Client: Which surface does this 85-residue minibinder cover on its target, a Burkholderia histidine phosphatase family protein?

Target: LRSLGGARASRVWSSPLARCADVARALAGGVRAPLEIDPRLREIDFGAWEMQSWDAIGRDALDRWSADLMHAREHGGESAAQFVARVRPAFATLAVAARTSWVLTHAGVIRALASHALDAPLDAMLARPIAMGGIVWLRCDEGGDSDCARGWRIAHWDE

Starting binder: QSYEEYLDELLSSNNIFPVEDDEEEYEDEDLANMSDEEYVNYIMYKVASIVADMYLEENGLDDSEKEAFIRAYFEVMGTELKYLQ

In silico complex, binder last:
Amino acid sequence: LRSLGGARASRVWSSPLARCADVARALAGGVRAPLEIDPRLREIDFGAWEMQSWDAIGRDALDRWSADLMHAREHGGESAAQFVARVRPAFATLAVAARTSWVLTHAGVIRALASHALDAPLDAMLARPIAMGGIVWLRCDEGGDSDCARGWRIAHWDE
Amino acid sequence: QSYEEYLDELLSSNNIFPVEDDEEEYEDEDLANMSDEEYVNYIMYKVASIVADMYLEENGLDDSEKEAFIRAYFEVMGTELKYLQ
Repeated sequence: LRSLGGARASRVWSSPLARCADVARALAGGVRAPLEIDPRLREIDFGAWEMQSWDAIGRDALDRWSADLMHAREHGGESAAQFVARVRPAFATLAVAARTSWVLTHAGVIRALASHALDAPLDAMLARPIAMGGIVWLRCDEGGDSDCARGWRIAHWDE
Repeated sequence: QSYEEYLDELLSSNNIFPVEDDEEEYEDEDLANMSDEEYVNYIMYKVASIVADMYLEENGLDDSEKEAFIRAYFEVMGTELKYLQ
């Protein structure tokens, strides 16, 4: 016997990047769920370091960046603090909008979502590999009304 | 616990499935050639398989139950299972 939830059964969320949004639109159709395109789910802006190897960036720049991981902007883009500040409110919304939320997004955002859900340091999540096309499962067993203030866990993480 | 009971509990809890989907070129030729609809079914299959593995582990069951669970998951989510074709 199954009890299917009412209006809160599923919702699909997506980064505004065209690839993510296209897949999210198809997924939302397939599971008959509403779609939300949320600019807060876009990847961290690495500025001048976009698409560059560690060797091309250089050791001195990387050392300065890592010495102040949360606030450094050696690349000219977003600091980790700026990034987290936009992802955290997105988590608060998507975590209670539906029983099942699908989030088409990027590796950095996934790490920030997991960091916030577990109340764990972001730098611990930055070291954690995520597979290309990888799926993560964050689960809160305290279902019901509107919030899971405690009890999110990583049920699965594709490395 | 039956898989029907497990699915009822899953749907009563809150679950977030982030999916990495960068626009970087795929290294896997099969993934690069999928239509969006095929890729969605592949994603759904992976999720169903992940949830099934958790169910089997938590209930001490072997893999003989896995296909039935995956099909039940697709039925609950309202999506046609095409990936196994």

Consultant: A largely hydrophobic stretch of sheet and its flanking helices. The binder's strand, residues 14 to 20, pairs with target strands on both sides, while its third helix covers the target's Trp102, Ile135 and Trp137. All structures and binding outcomes here are computed estimates, with nothing measured.

Client: Would leucine in place of Ile43 make predicted binding weaker or stronger?

Consultant: Stronger, by prediction. Both side chains, in the third helix, only graze the target's Val23 and Ile135, so their contacts don't explain the gain. Leucine may simply suit a helix better. This mutant becomes the parent.

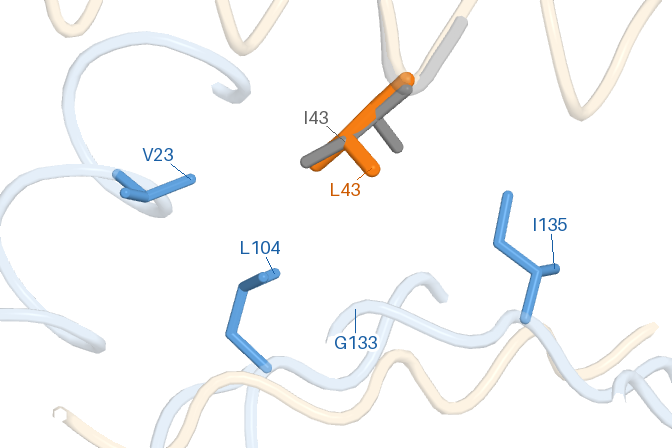
Leucine in place of Ile43 near target Val23 and Ile135, with the old side chain gray, the new orange and the target blue. The close-ups each come from a single predicted structure, whose polar contacts are dashed; the discussion ignores those that don't recur across predictions.

Client: Suppose we put arginine in place of Asn15 and tyrosine in place of Phe17. An upgrade?

Consultant: No, a large predicted downgrade. Both strand positions keep their backbone pairing, and tyrosine adds contact with the target's Trp102. Arginine hydrogen-bonds to the target's Thr100 and rests against Trp137, but loses asparagine's hydrogen bond to that tryptophan. That may matter, though either mutation could be responsible.

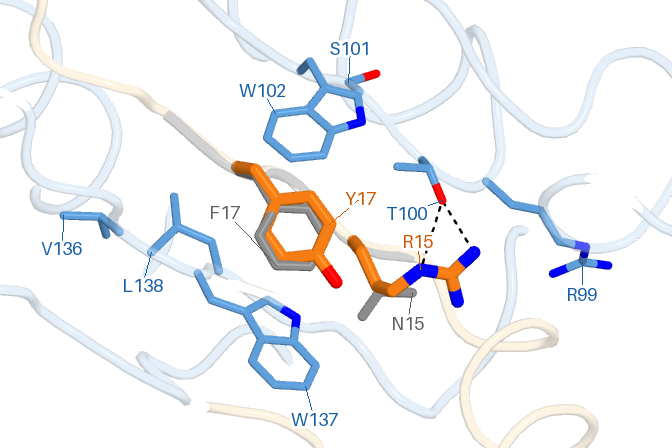
Arginine in place of Asn15 and tyrosine in place of Phe17, with target Thr100, Trp102 and Trp137.

Client: What does proline in place of Asn14 do to the complex's computed strength?

Consultant: Nothing notable in the prediction. At the strand's start, proline keeps the backbone bond to the target's Cys140 and the contact with Trp152, and also nestles against Cys140. The parent stays.

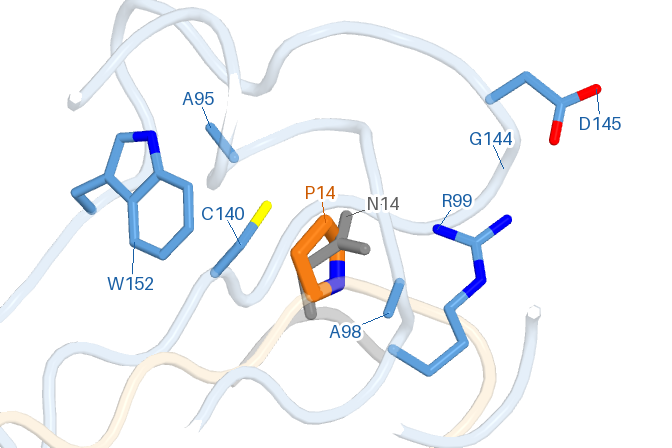
Proline in place of Asn14, with target Cys140 and Trp152.

Client: Which word fits the prediction for glutamate in place of Tyr6, stronger or weaker?

Consultant: Weaker, and the predicted drop is large. This first-helix tyrosine only brushes the target's Arg139, and glutamate finds no lasting partner despite its opposite charge. The binder's Leu10 and Met54 lose contact with the target's Trp137 and Ala155 respectively, so the ring may help position the helices.

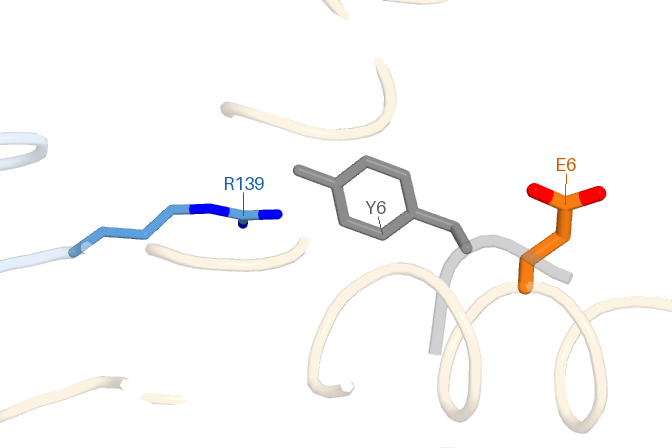
Glutamate in place of Tyr6, with target Arg139.

Client: Do methionine in place of Leu43 and glycine in place of Lys46 weaken modelled binding?

Consultant: Yes, severely in the prediction, which yields no reliable placement. The parent's Lys46 lies against the target's Ile135 and forms a salt bridge with Asp158. Glycine can do neither and tends to destabilize helices, but methionine's share is unknown.

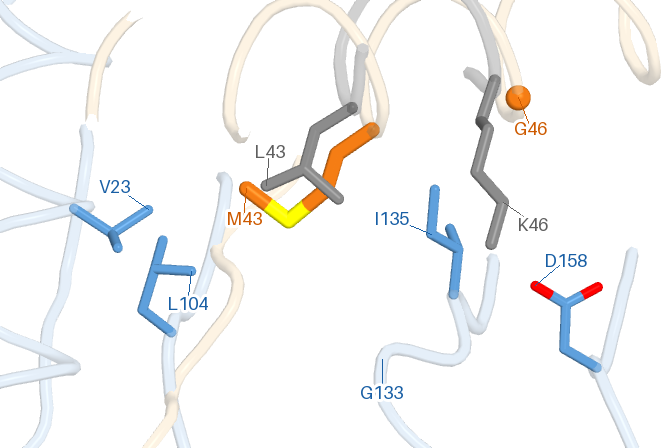
Methionine in place of Leu43 and glycine in place of Lys46, laid onto the parent's pose near target Ile135 and Asp158.

Client: Is the mutant with glutamate in place of Tyr6 and aspartate in place of Gly78 predicted to bind weaker or stronger?

Consultant: Much weaker, by prediction, and the model cannot dock it with confidence. The parent's Gly78, in a loop, makes a backbone hydrogen bond to the target's Arg32. Since the Tyr6 mutation fares badly alone, this says little about aspartate.

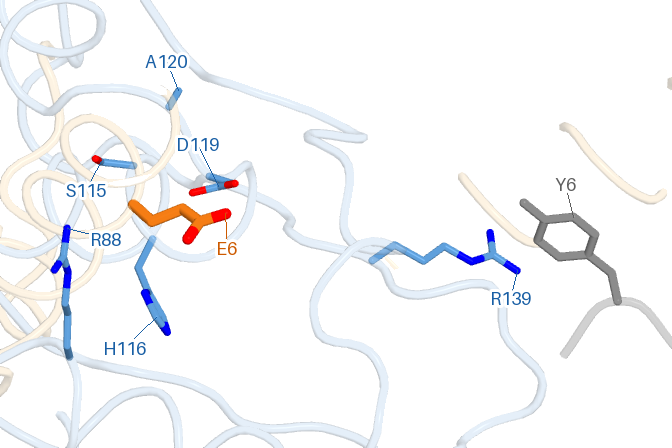
Glutamate in place of Tyr6, laid onto the parent's pose, with target Arg139.

Client: Suppose arginine goes in place of Pro18. Is that an upgrade?

Consultant: No, a steep predicted downgrade, with no trustworthy binding position. Proline sits mid-strand against the target's Ile110 and Val136. A long, charged side chain is probably hard to bury among such hydrophobic neighbours.

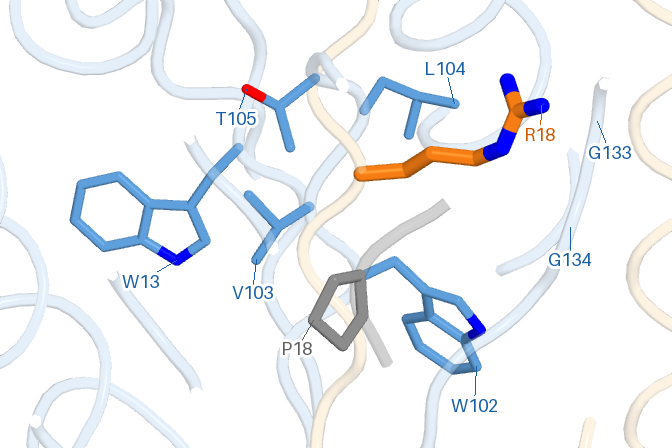
Arginine in place of Pro18, laid onto the parent's pose, with target Val103, Leu104 and Thr105.

Client: What do phenylalanine in place of Leu10 and leucine in place of Pro18 do?

Consultant: They strengthen the modelled complex. Phenylalanine keeps the first helix against the target's Trp137. Leu18 retains proline's contacts and also reaches the target's Val103, Leu113 and Leu138. Filling that hydrophobic pocket is a plausible cause, although neither mutation is assessed alone. Both pass into the new parent.

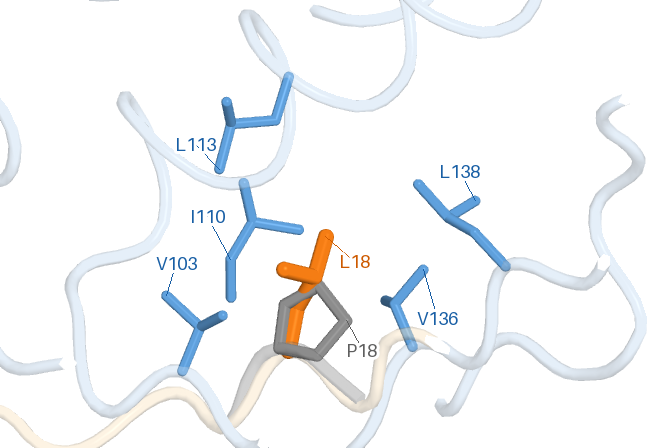
Leucine in place of Pro18, with target Val103, Ile110, Leu113, Val136 and Leu138.

Client: Is the prediction stronger or weaker for glutamine in place of Glu9 and asparagine in place of Glu24?

Consultant: Neither; predicted binding is about equal. First-helix position 9 skims the target's Arg139 either way, and loop position 24 loses only a faint touch on the target's Met132. Neither charge seems essential, and the parent stays.

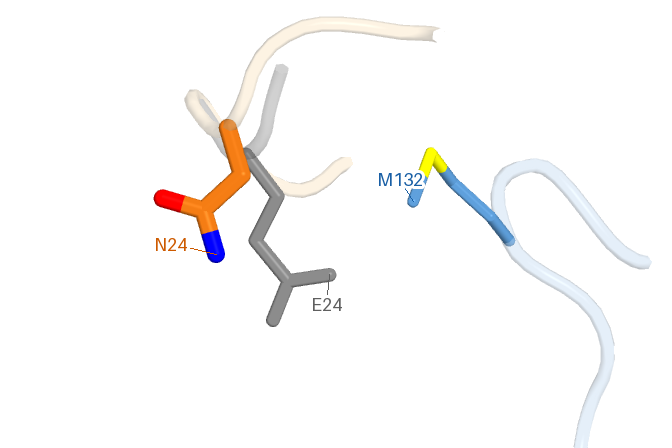
Asparagine in place of Glu24, with target Met132.

Client: Do methionine in place of Leu11 and leucine in place of Asp21 weaken computed binding?

Consultant: No, they are predicted to strengthen it. Position 11, in the first helix, remains marginal. Just past the strand, Leu21 gives up aspartate's salt bridge to the target's Arg19, keeps its contacts with Cys20 and Thr105, and gains Val23, Leu104 and a backbone bond to His106. Hydrophobic burial may outweigh the lost charge pair, though methionine could contribute. This mutant is now the parent.

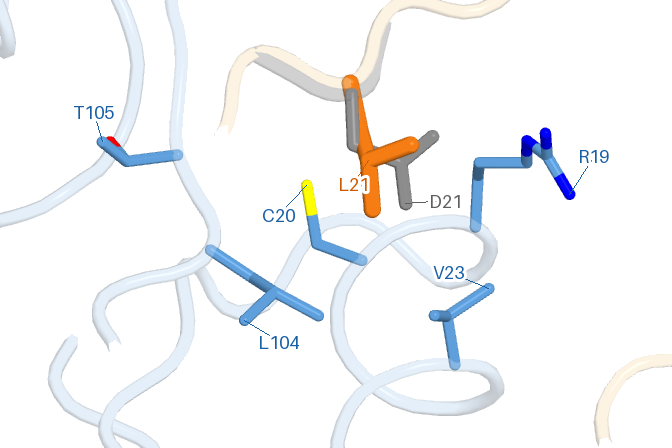
Leucine in place of Asp21, with target Arg19, Cys20, Val23 and Leu104.

Client: Would the mutant with serine in place of Asn15 be expected to bind weaker or stronger?

Consultant: Far weaker, the prediction says. Serine preserves the strand pairing and the hydrogen bond to the target's Trp137, but no longer fits snugly against Thr100 and Trp137. Asparagine may work by supplying both the fit and that bond, which neither serine nor arginine does.

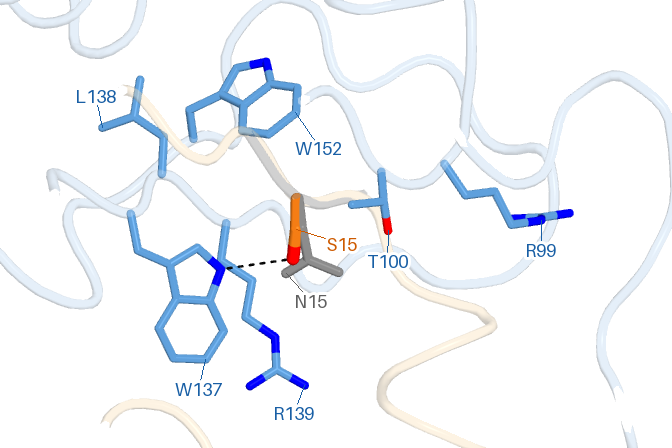
Serine in place of Asn15, with target Thr100 and Trp137.

Client: Suppose we use tryptophan in place of Phe10 and serine in place of Asp36. An upgrade?

Consultant: No, a predicted downgrade. Serine removes a like-charge clash between the third helix and the target's Asp22, and adds contact with Val23. Tryptophan still meets the target's Trp137, but the binder's Asn15 loses its close fit there. The bigger ring may crowd that site, though the two effects can't be separated.

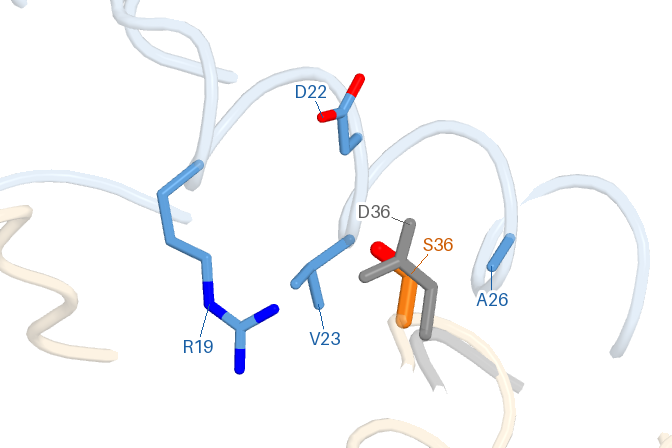
Serine in place of Asp36, with target Asp22 and Val23.

Client: What do serine in place of Asn15 and histidine in place of Glu25 do?

Consultant: They greatly weaken the modelled complex, and the binder docks differently. Ser15 now pairs with the target's Thr105 and meets His106, away from Arg99 and Ser101. Loop position 25 loses its slight contact with the target's Met132. Serine is already harmful alone, so histidine's role is unclear.

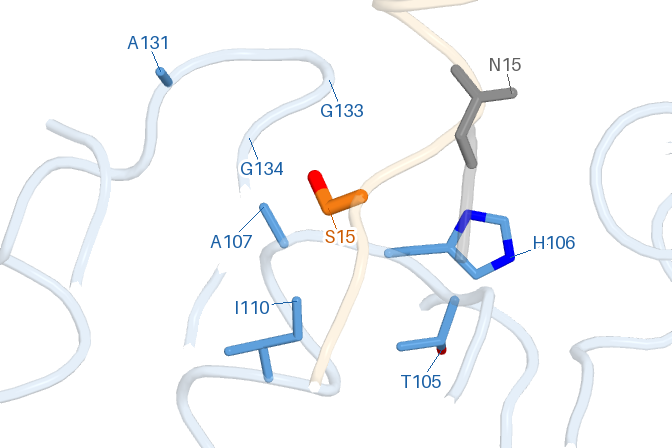
Serine in place of Asn15, with the parent laid onto the new pose near target Thr105 and His106.

Client: Pick a word for predicted binding with methionine in place of Leu21 and tyrosine in place of Val76: stronger or weaker?

Consultant: Neither; the prediction is roughly level. Methionine covers the same target patch of Cys20, Val23 and Leu104, adding Arg19 but losing the bond to His106. Val76, in the fourth helix, hardly reaches the target, and tyrosine makes no stable contact. The parent stays.

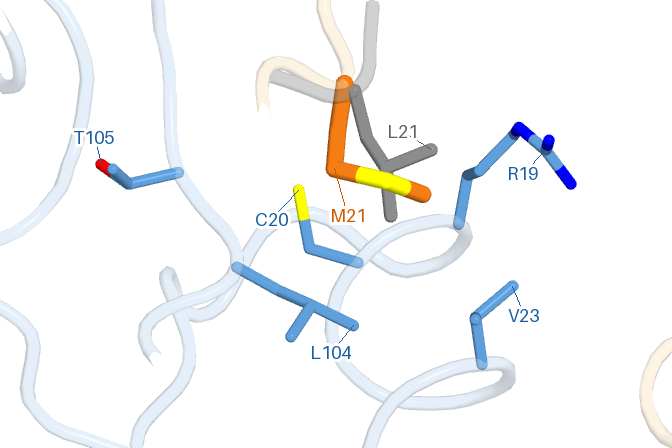
Methionine in place of Leu21, with target Arg19, Cys20, Val23 and Leu104.

Client: Do leucine in place of Glu9 and valine in place of Ile50 weaken modelled binding?

Consultant: Yes, according to the prediction, and the binder shifts. In the third helix, Ile50 lies across the target's Ile135, Trp137 and His156, whereas valine ends up at Val23, Ala26 and Leu27. Leu9 lands by the target's Arg19. The shorter valine may anchor the helix less well, but either mutation could drive the move.

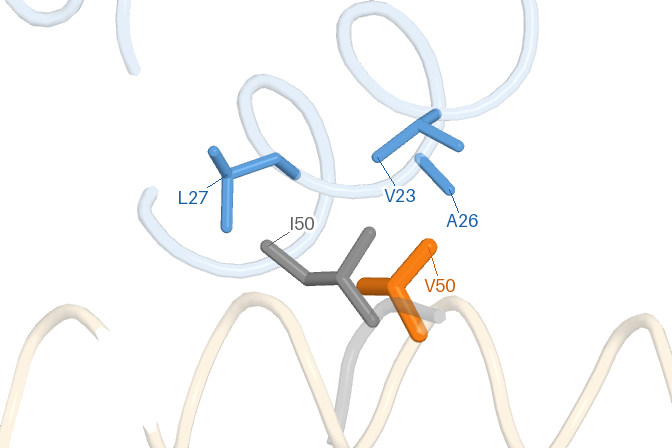
Valine in place of Ile50, with the parent laid onto the new pose near target Val23, Ala26 and Leu27.

Client: Which design comes out best?

Consultant: The parent carrying Phe10, Met11, Leu18, Leu21 and Leu43. It is predicted to bind far better than the starting design, with a confidently modelled interface.

Final binder: QSYEEYLDEFMSSNNIFLVELDEEEYEDEDLANMSDEEYVNYLMYKVASIVADMYLEENGLDDSEKEAFIRAYFEVMGTELKYLQ

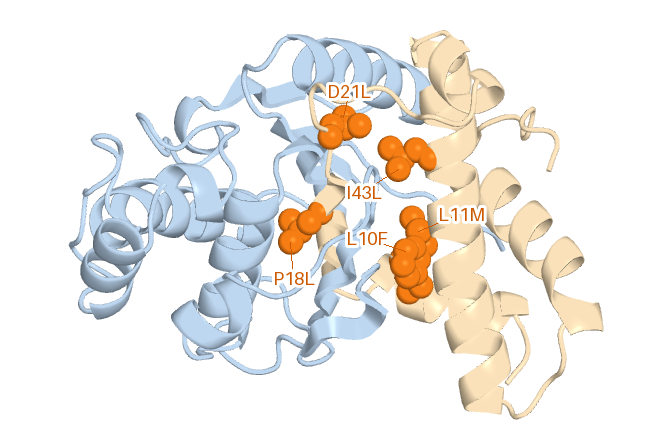
The whole final complex, with the target pale blue, the binder pale orange and side chains that differ from the start as orange spheres.

Client: So what does this target want from a binder?

Consultant: The predictions favor a strand paired on both sides and rich in hydrophobic side chains at binder positions 16 to 19, including leucine at 18 for the pocket around the target's Ile110 and Val136. They favor leucine or methionine at binder position 21, and asparagine at 15 to both touch and hydrogen-bond the target's Trp137. Around the strand, they favor the binder's Tyr6 and Phe10, and a third helix presenting Leu43, Lys46, Val47 and Ile50 toward the target's Ile135.

On the binder, they argue against arginine at 18, serine at 15 and glutamate at 6. Arginine at 15, glycine at 46, tryptophan at 10 and valine at 50 are also suspect, though each is seen only alongside another mutation.